The target was the flagellar basal-body rod protein FlgC from Gammaproteobacteria, taken as this sequence: MSFDSIYRIAGSSMNAQTVRLNTVASNLANTDSAAANPADVYQARKPMFAAVYENNSLTRGVGLGGAHVQVLDVVTSGAEPKRRYEPGNPLADGEGYVYYPDINEIEEMTDMMSATRSFETGVEVLNRVKSMQQSLLRLGEV

The starting design was a 67-residue minibinder: MTLREKVLKAAREFKENGGDKDKFIKKLIKVWAASLLEAGDPDAARELLKNQGFSDEEIEEFFEEAQ

The two are predicted to dock like this:
């Protein structure tokens, strides 16, 4: 595996974690985004990831495809809103109910920390690749 | 502080004080970008900020604040 391939794999993993961070941050920011109509309630978002191979008919026969992570889409969770009885709330419906996103702040913060840990790992890999490249150059200097 | 502690602190401050969602997201991205600067990769930090929708002015402001 070449240094360029390791660098691209680490970079694609770090990009995936930034999408995850954006998604978590949006969900956290909308935890209290209430609505009178359940159809108008913010829905939590989730990134979808896939492994993407860079190959063509010439390289496929020898198995020399490079794999990296790519974000396919960011989708809504489809979770049903939480209903609360808050008749004094200006957003309450005619029955006194207000609808909130089904978001667990603790779970979102945990996912944010997990994404951050994965990002740190990507930074460590990039630093190791740079260090290995520098060591190989020094061996060539004599 | 670890990178994870910095991110958690920013999230707690946002939930406690409220504020603009876009500013919150950008604050978290800047915390990650700063870790790339500390690792000695300013080009990667700039690319991260650009890919996350920071304007050229916001990016220059980030680098000025980091000095």
């Amino acid at each position: 595996m070449s240094f360029d391939s390791i660098y691209r794999i680490a970079g694609s993993s770090m990009n995936a974690q930034t999408v995850r961070l954006n998604t978590v941050a949006s969900n956290l920011a909308n935890t209290d985004s209430a609505a009178a109509n359940p159809a108008d309630v913010y829905q939590a978002r989730k990134p979808m990831f896939a492994a993407v191979y860079e190959n063509n008919s010439l390289t496929r026969g020898v198995g020399l495809g490079g794999a990296h992570v790519q974000v396919l889409d960011v989708v809504t969770s489809g979770a049903e809103p939480k209903r609360r009885y808050e008749p004094g709330n200006p957003l309450a419906d005619g029955e006194g109910y207000v609808y909130y996103p089904d978001i667990n702040e603790i779970e979102e913060m945990t996912d944010m920390m997990s994404a951050t840990r994965s990002f740190e790992t990507g930074v460590e890999v990039l630093n190791r690749v740079k260090s290995m490249q520098q060591s190989l150059l020094r061996l060539g200097e004599v | 502080m670890t990178l994870r502690e910095k991110v958690l602190k920013a999230a707690r401050e946002f939930k406690e004080n409220g504020g603009d969602k876009d500013k919150f997201i950008k604050k978290l991205i800047k915390v990650w970008a700063a870790s790339l600067l500390e690792a000695g990769d300013p080009d990667a930090a700039r690319e991260l900020l650009k890919n996350q929708g920071f304007s050229d002015e916001e990016i220059e402001e980030f680098f000025e604040e980091a000095q």

The site lay along two helical stretches of FlgC. One presented Thr18, Leu21, Asn22, Ala25, Leu28 and Ala29, and the other Met109, Met112, Met113, Thr116, Phe119 and Val123. Target Glu105, Arg117, Glu120 and Lys130 added charge to this largely uncharged surface. The binder's first helix rested mainly on the second stretch, its second helix reached across both, and its third met target Thr18 and Asn22.

All structures and all effects on binding were computed with a model, and none was measured. Each design carried one new mutation in the template, meaning the best binder up to that point, and was judged against it.

The Val7Tyr variant was set against the starting template, and its predicted binding was found to be far inferior. Val7, in the binder's first helix, had rested against target Met112. With tyrosine there, the model could not place the binder reliably, so no new contacts could be assigned. A plausible inference was that a space suited to a small branched side chain could not take a phenol ring.

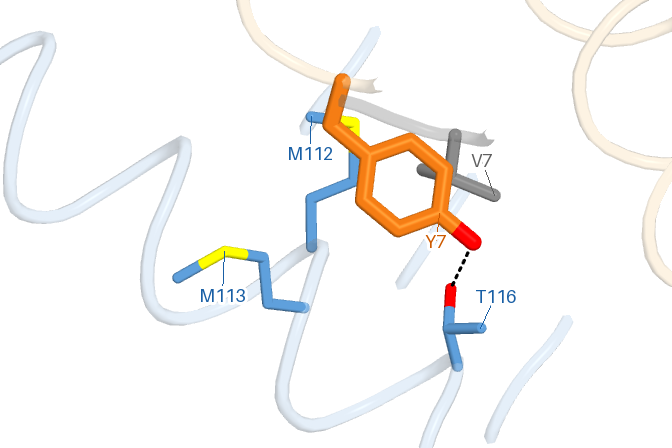
Val7Tyr is shown with target Met112, Met113 and Thr116, the old side chain in gray, the new one in orange and the target residues in blue. Each close-up shows one of several predicted models, with close polar atoms joined by dashes; only those that persist from model to model count as bonds in the text.

Modelled engagement of the target by the Phe14Tyr variant waned sharply. Phe14, also in the first helix, had covered target Ala29, whereas the tyrosine found no lasting partner. Hydrogen bonds from binder Lys15 to the backbone of target Leu28 and from binder Trp32 to target Thr116 disappeared, although the second helix picked up some packing. The only added group was a hydroxyl, which was probably costly to accommodate at a nonpolar contact.

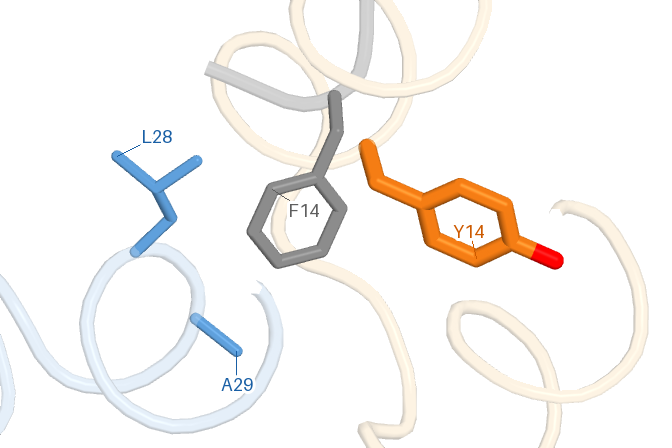
Phe14Tyr is shown with target Leu28 and Ala29.

Introduced near the start of the first helix, Leu3Tyr was a severe setback for predicted binding. The leucine had lain against target Thr116 and Glu120, and the variant yielded no dependable arrangement of the complex. The longer, more rigid ring may have fitted poorly there, but no contacts were available to confirm this.

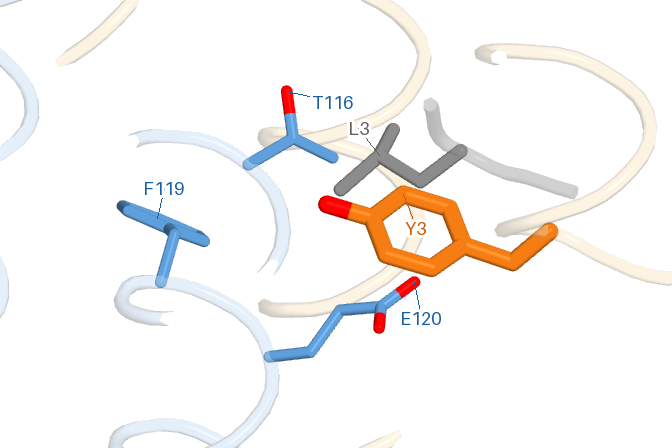
Leu3Tyr is shown with target Thr116, Phe119 and Glu120.

When the Arg4Tyr design was compared with the template, its computed binding was inferior. From the first helix, Arg4 had stretched along target Met113, Thr116 and Arg117 and formed a salt bridge with target Glu120. Tyrosine kept only the contact with Met113. In the third helix, binder Gln52 gained a hydrogen bond to target Thr18 while binder Leu48 lost touch with it. The arginine's reach and ion pair apparently outweighed any repulsion from the nearby positive charge of target Arg117.

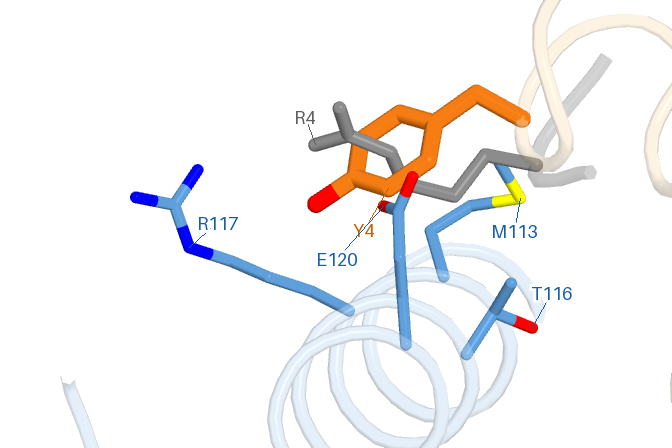
Arg4Tyr is shown with target Met113, Thr116, Arg117 and Glu120.

Predicted engagement of FlgC by the Ala11Val variant intensified. Ala11, in the first helix, had touched only target Met112, and valine reached target Met109 as well. Binder Leu3, Val7 and Phe24 gained packing against target Phe119, Met113 and Ala29, respectively, though binder Trp32 lost its hydrogen bond to target Thr116. The extra methyl groups seemed to fill spare room beside the methionines, whose flexible side chains readily adapt to a nonpolar neighbor. This design became the template.

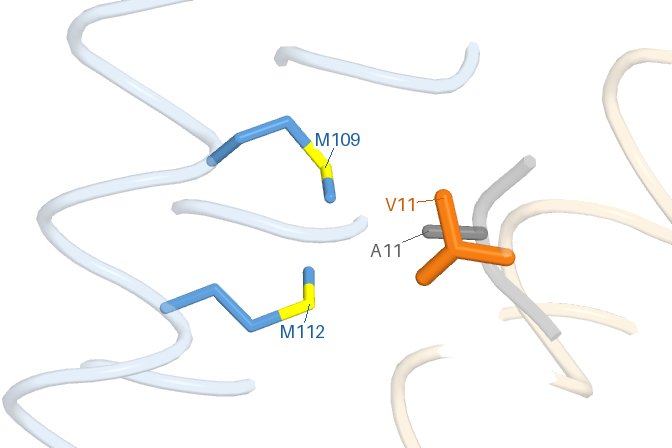
Ala11Val is shown with target Met109 and Met112.

In the new template, Phe24Tyr was a large setback for modelled binding. Phe24, in the second helix, had lain over target Ala25 and Ala29. Tyrosine retained only Ala25, and binder Ile29 parted from target Asn22. Alanine side chains offer a hydroxyl no hydrogen-bonding partner, so this patch presumably favored a purely hydrocarbon ring.

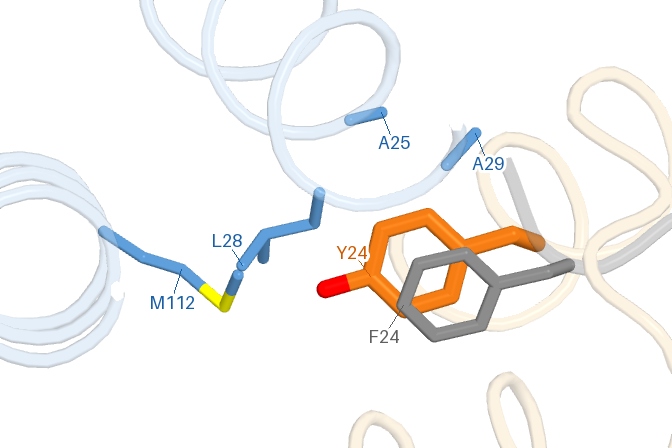
Phe24Tyr is shown with target Ala25, Leu28, Ala29 and Met112.

The Lys21Thr variant was set against the template, and the two were about equal in predicted binding. Lys21, in the second helix, had touched target Ala29 and donated a hydrogen bond to target Asn30. Threonine kept the former contact and exchanged the latter for packing against target Ser26, amid gains and losses further along the helix. Neither the positive charge nor that hydrogen bond appeared essential, but the template kept its lysine.

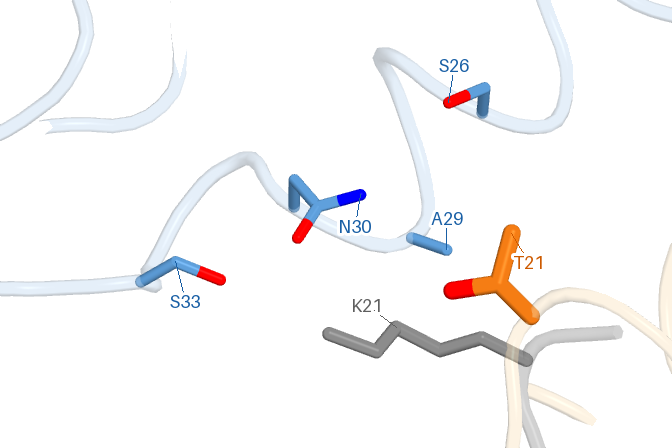
Lys21Thr is shown with target Ser26, Ala29, Asn30 and Ser33.

Computed engagement of the target by the Phe24Trp variant waned. The indole met target Ala25 and Ala29 just as the phenyl ring had, so the contacts did not explain the decline. Together with the tyrosine design, the result suggested that this position required a particular ring size and polarity as well as aromatic character.

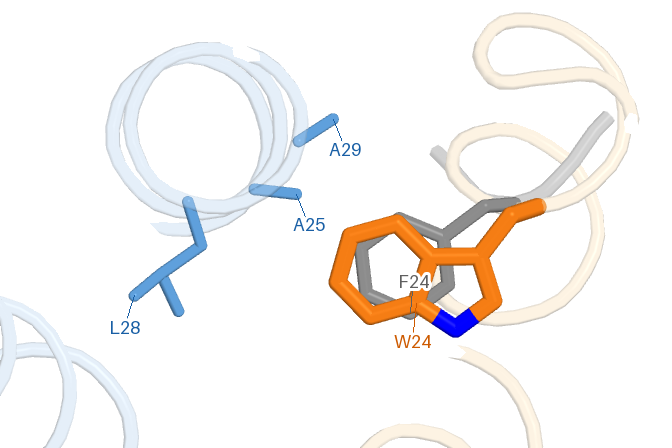
Phe24Trp is shown with target Ala25, Leu28 and Ala29.

Introduced into the third helix, Leu48Tyr was an essentially neutral change for predicted binding. Tyrosine preserved the leucine's packing against target Thr18 and Phe119 and added a hydrogen bond to Thr18. Further hydrogen bonds joined binder Trp32 to target Thr116 and binder Gln52 to target Asn15, but binder Leu3 left target Phe119, and binder Ile25 and Ile29 left target Asn22. The polar gains may simply have offset the lost packing, and the mutation was not carried forward.

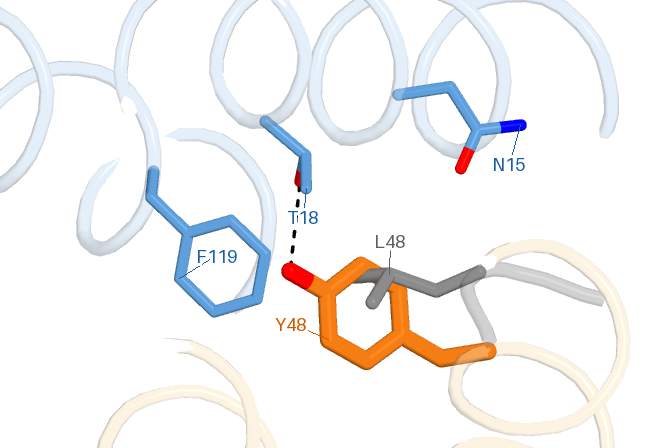
Leu48Tyr is shown with target Asn15, Thr18 and Phe119.

Weighed against the template, the Ile29Val design proved far inferior in modelled binding. Ile29 had reached from the second helix to target Asn22, whereas valine made no persistent contact with FlgC. Binder Lys21 also lost its hydrogen bond to target Asn30, and binder Phe24 its hold on target Ala29. Shortening this side chain by one carbon seemed enough to unsettle the seating of the helix.

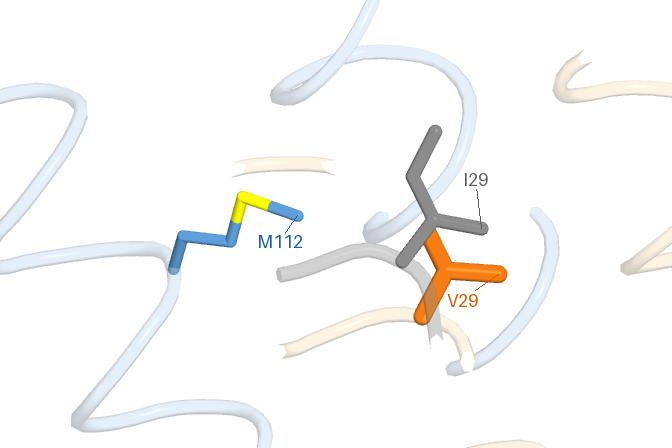
Ile29Val is shown with target Met112, the template being superposed on the variant's pose.

Engagement of the target by the Lys21Asp variant fell steeply in the prediction. The lysine had met target Ala29 and Asn30, but with aspartate no trustworthy binding geometry emerged. Because threonine had been tolerated, removal of the lysine was an unlikely explanation by itself. More probably, a short, negatively charged side chain was unwelcome so close to this surface.

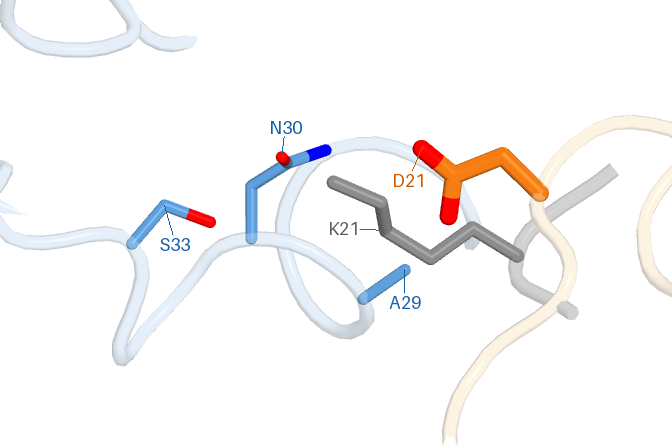
Lys21Asp is shown with target Ala29, Asn30 and Ser33.

Placed in the second helix, Trp32Ile was a setback for computed binding. Trp32 had bridged both target stretches, touching Gln17, Thr18 and Leu21 on one and Ala115, Thr116 and Phe119 on the other. Isoleucine reached only Leu21 and Phe119. Binder Ile25 also lost target Asn22, and binder Leu28 lost target Leu21. The branched aliphatic group apparently lacked the reach and breadth to fill this central space.

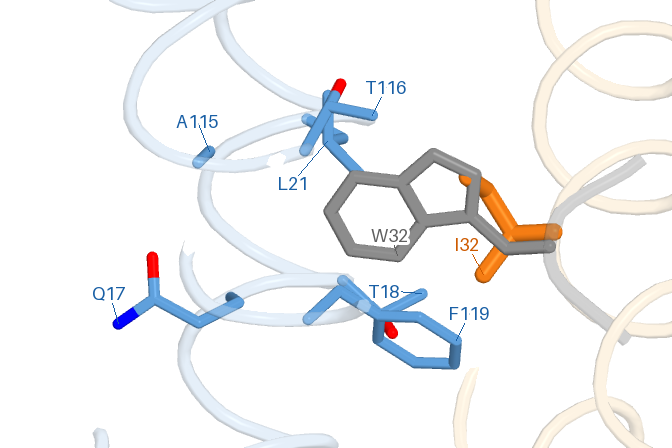
Trp32Ile is shown with target Gln17, Thr18, Leu21, Ala115, Thr116 and Phe119.

The Ala39Lys variant was compared with the template, and its predicted binding was found to be much poorer. Ala39, at the end of the second helix, had only grazed target Val123, Asn127 and Lys130. The new lysine lay instead against target Glu120, and the binder shifted. Binder Leu3 lost target Phe119 and Glu120, and binder Val11 lost target Met112, although binder Leu8 gained target Met109. Crowding, or repulsion from target Lys130, may have driven the displacement.

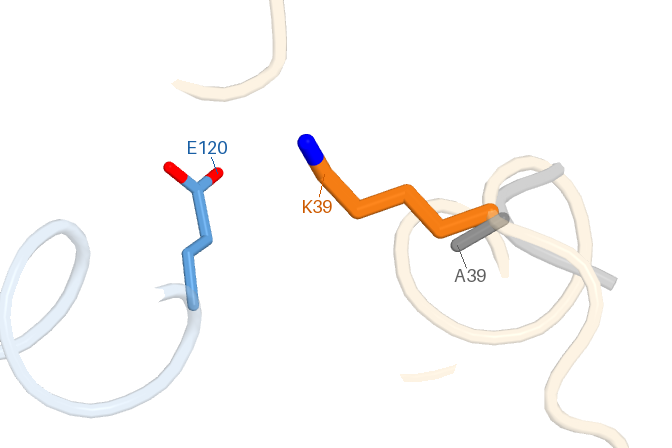
Ala39Lys is shown with target Glu120, the template being superposed on the variant's pose.

Modelled engagement of FlgC by the Ile29Met variant persisted almost unchanged. Methionine maintained the contact with target Asn22 and extended to target Leu21, while binder Ile25 lost target Asn22 and binder Asn51 lost a hydrogen bond to target Asn15. Read beside the valine design, this implied that sufficient length mattered more here than branching. Isoleucine remained in the template.

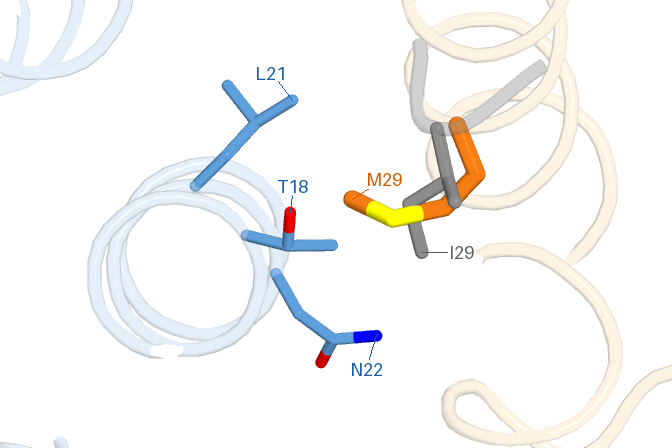
Ile29Met is shown with target Thr18, Leu21 and Asn22.

Introduced into the second helix, Leu36Tyr was a setback for expected binding. Both side chains lay against target Met14, Phe119 and Val123, so the local contacts offered no explanation. Elsewhere, binder Ile25 and Asn51 lost their links to target Asn22 and Asn15, but the same losses had been tolerated with Ile29Met. Possibly the bulkier, more polar ring suited this hydrophobic patch less well.

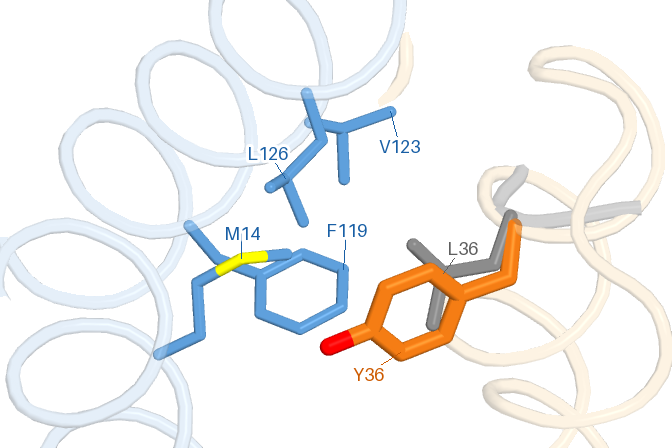
Leu36Tyr is shown with target Met14, Phe119, Val123 and Leu126.

The Trp32Phe variant was set against the template, and its predicted binding was found to be superior. Phenylalanine gave up the tryptophan's contacts with target Gln17 and Ala115 but held target Leu21 and Phe119 and, unlike isoleucine, Thr18 and Thr116. The phenyl ring was apparently broad enough to bridge the two target helices while fitting between them more easily than the indole. The mutation was adopted.

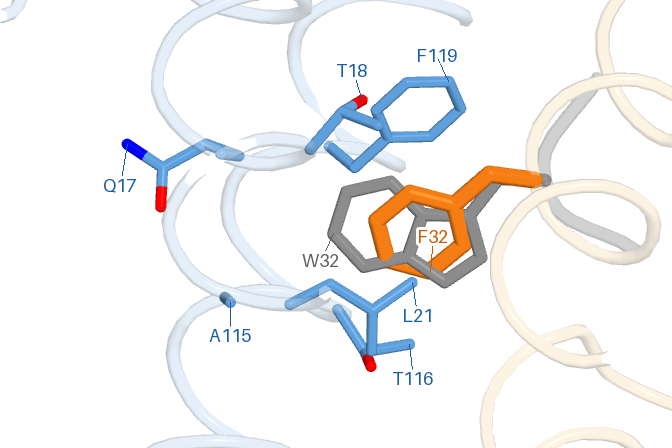
Trp32Phe is shown with target Gln17, Thr18, Leu21, Ala115, Thr116 and Phe119.

The best design overall combined Ala11Val and Trp32Phe. Its interface was modelled with confidence, and its predicted binding was far better than that of the starting design. Its sequence was: MTLREKVLKAVREFKENGGDKDKFIKKLIKVFAASLLEAGDPDAARELLKNQGFSDEEIEEFFEEAQ

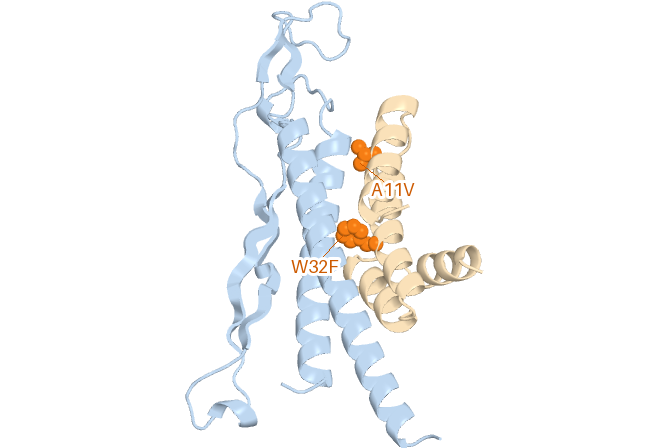
The final complex is shown with the target in pale blue, the binder in pale orange and the side chains from Ala11Val and Trp32Phe as orange spheres.

Against this face of FlgC, the predictions favored closely sized nonpolar side chains. In the binder's first helix, these were Val11 against target Met109 and Met112, Val7 against target Met112 and Met113, and Leu3 beside target Thr116. In its second helix, they were Phe32 between the target helices, Leu36 on target Met14 and Phe119, and isoleucine or methionine at position 29, long enough to reach target Asn22. The target's alanine patch was best served by plain phenyl rings at binder positions 14 and 24. Around this core, the predictions preferred arginine to tyrosine at binder position 4 and accepted lysine or threonine at 21. The best model also paired binder Lys15 with target Glu105, and binder Asn51 and Gln52 with target Asn15 and Asn22, though these positions were never varied.

The predictions disfavored tyrosine at binder positions 3, 7, 14, 24 and 36, tryptophan in place of phenylalanine at 24 or 32, valine at 29, isoleucine at 32, aspartate at 21 and lysine at 39. Neither greater bulk nor extra hydrogen bonds guaranteed a gain, and predicted binding appeared to depend more on how well each side chain matched the space and polarity opposite it.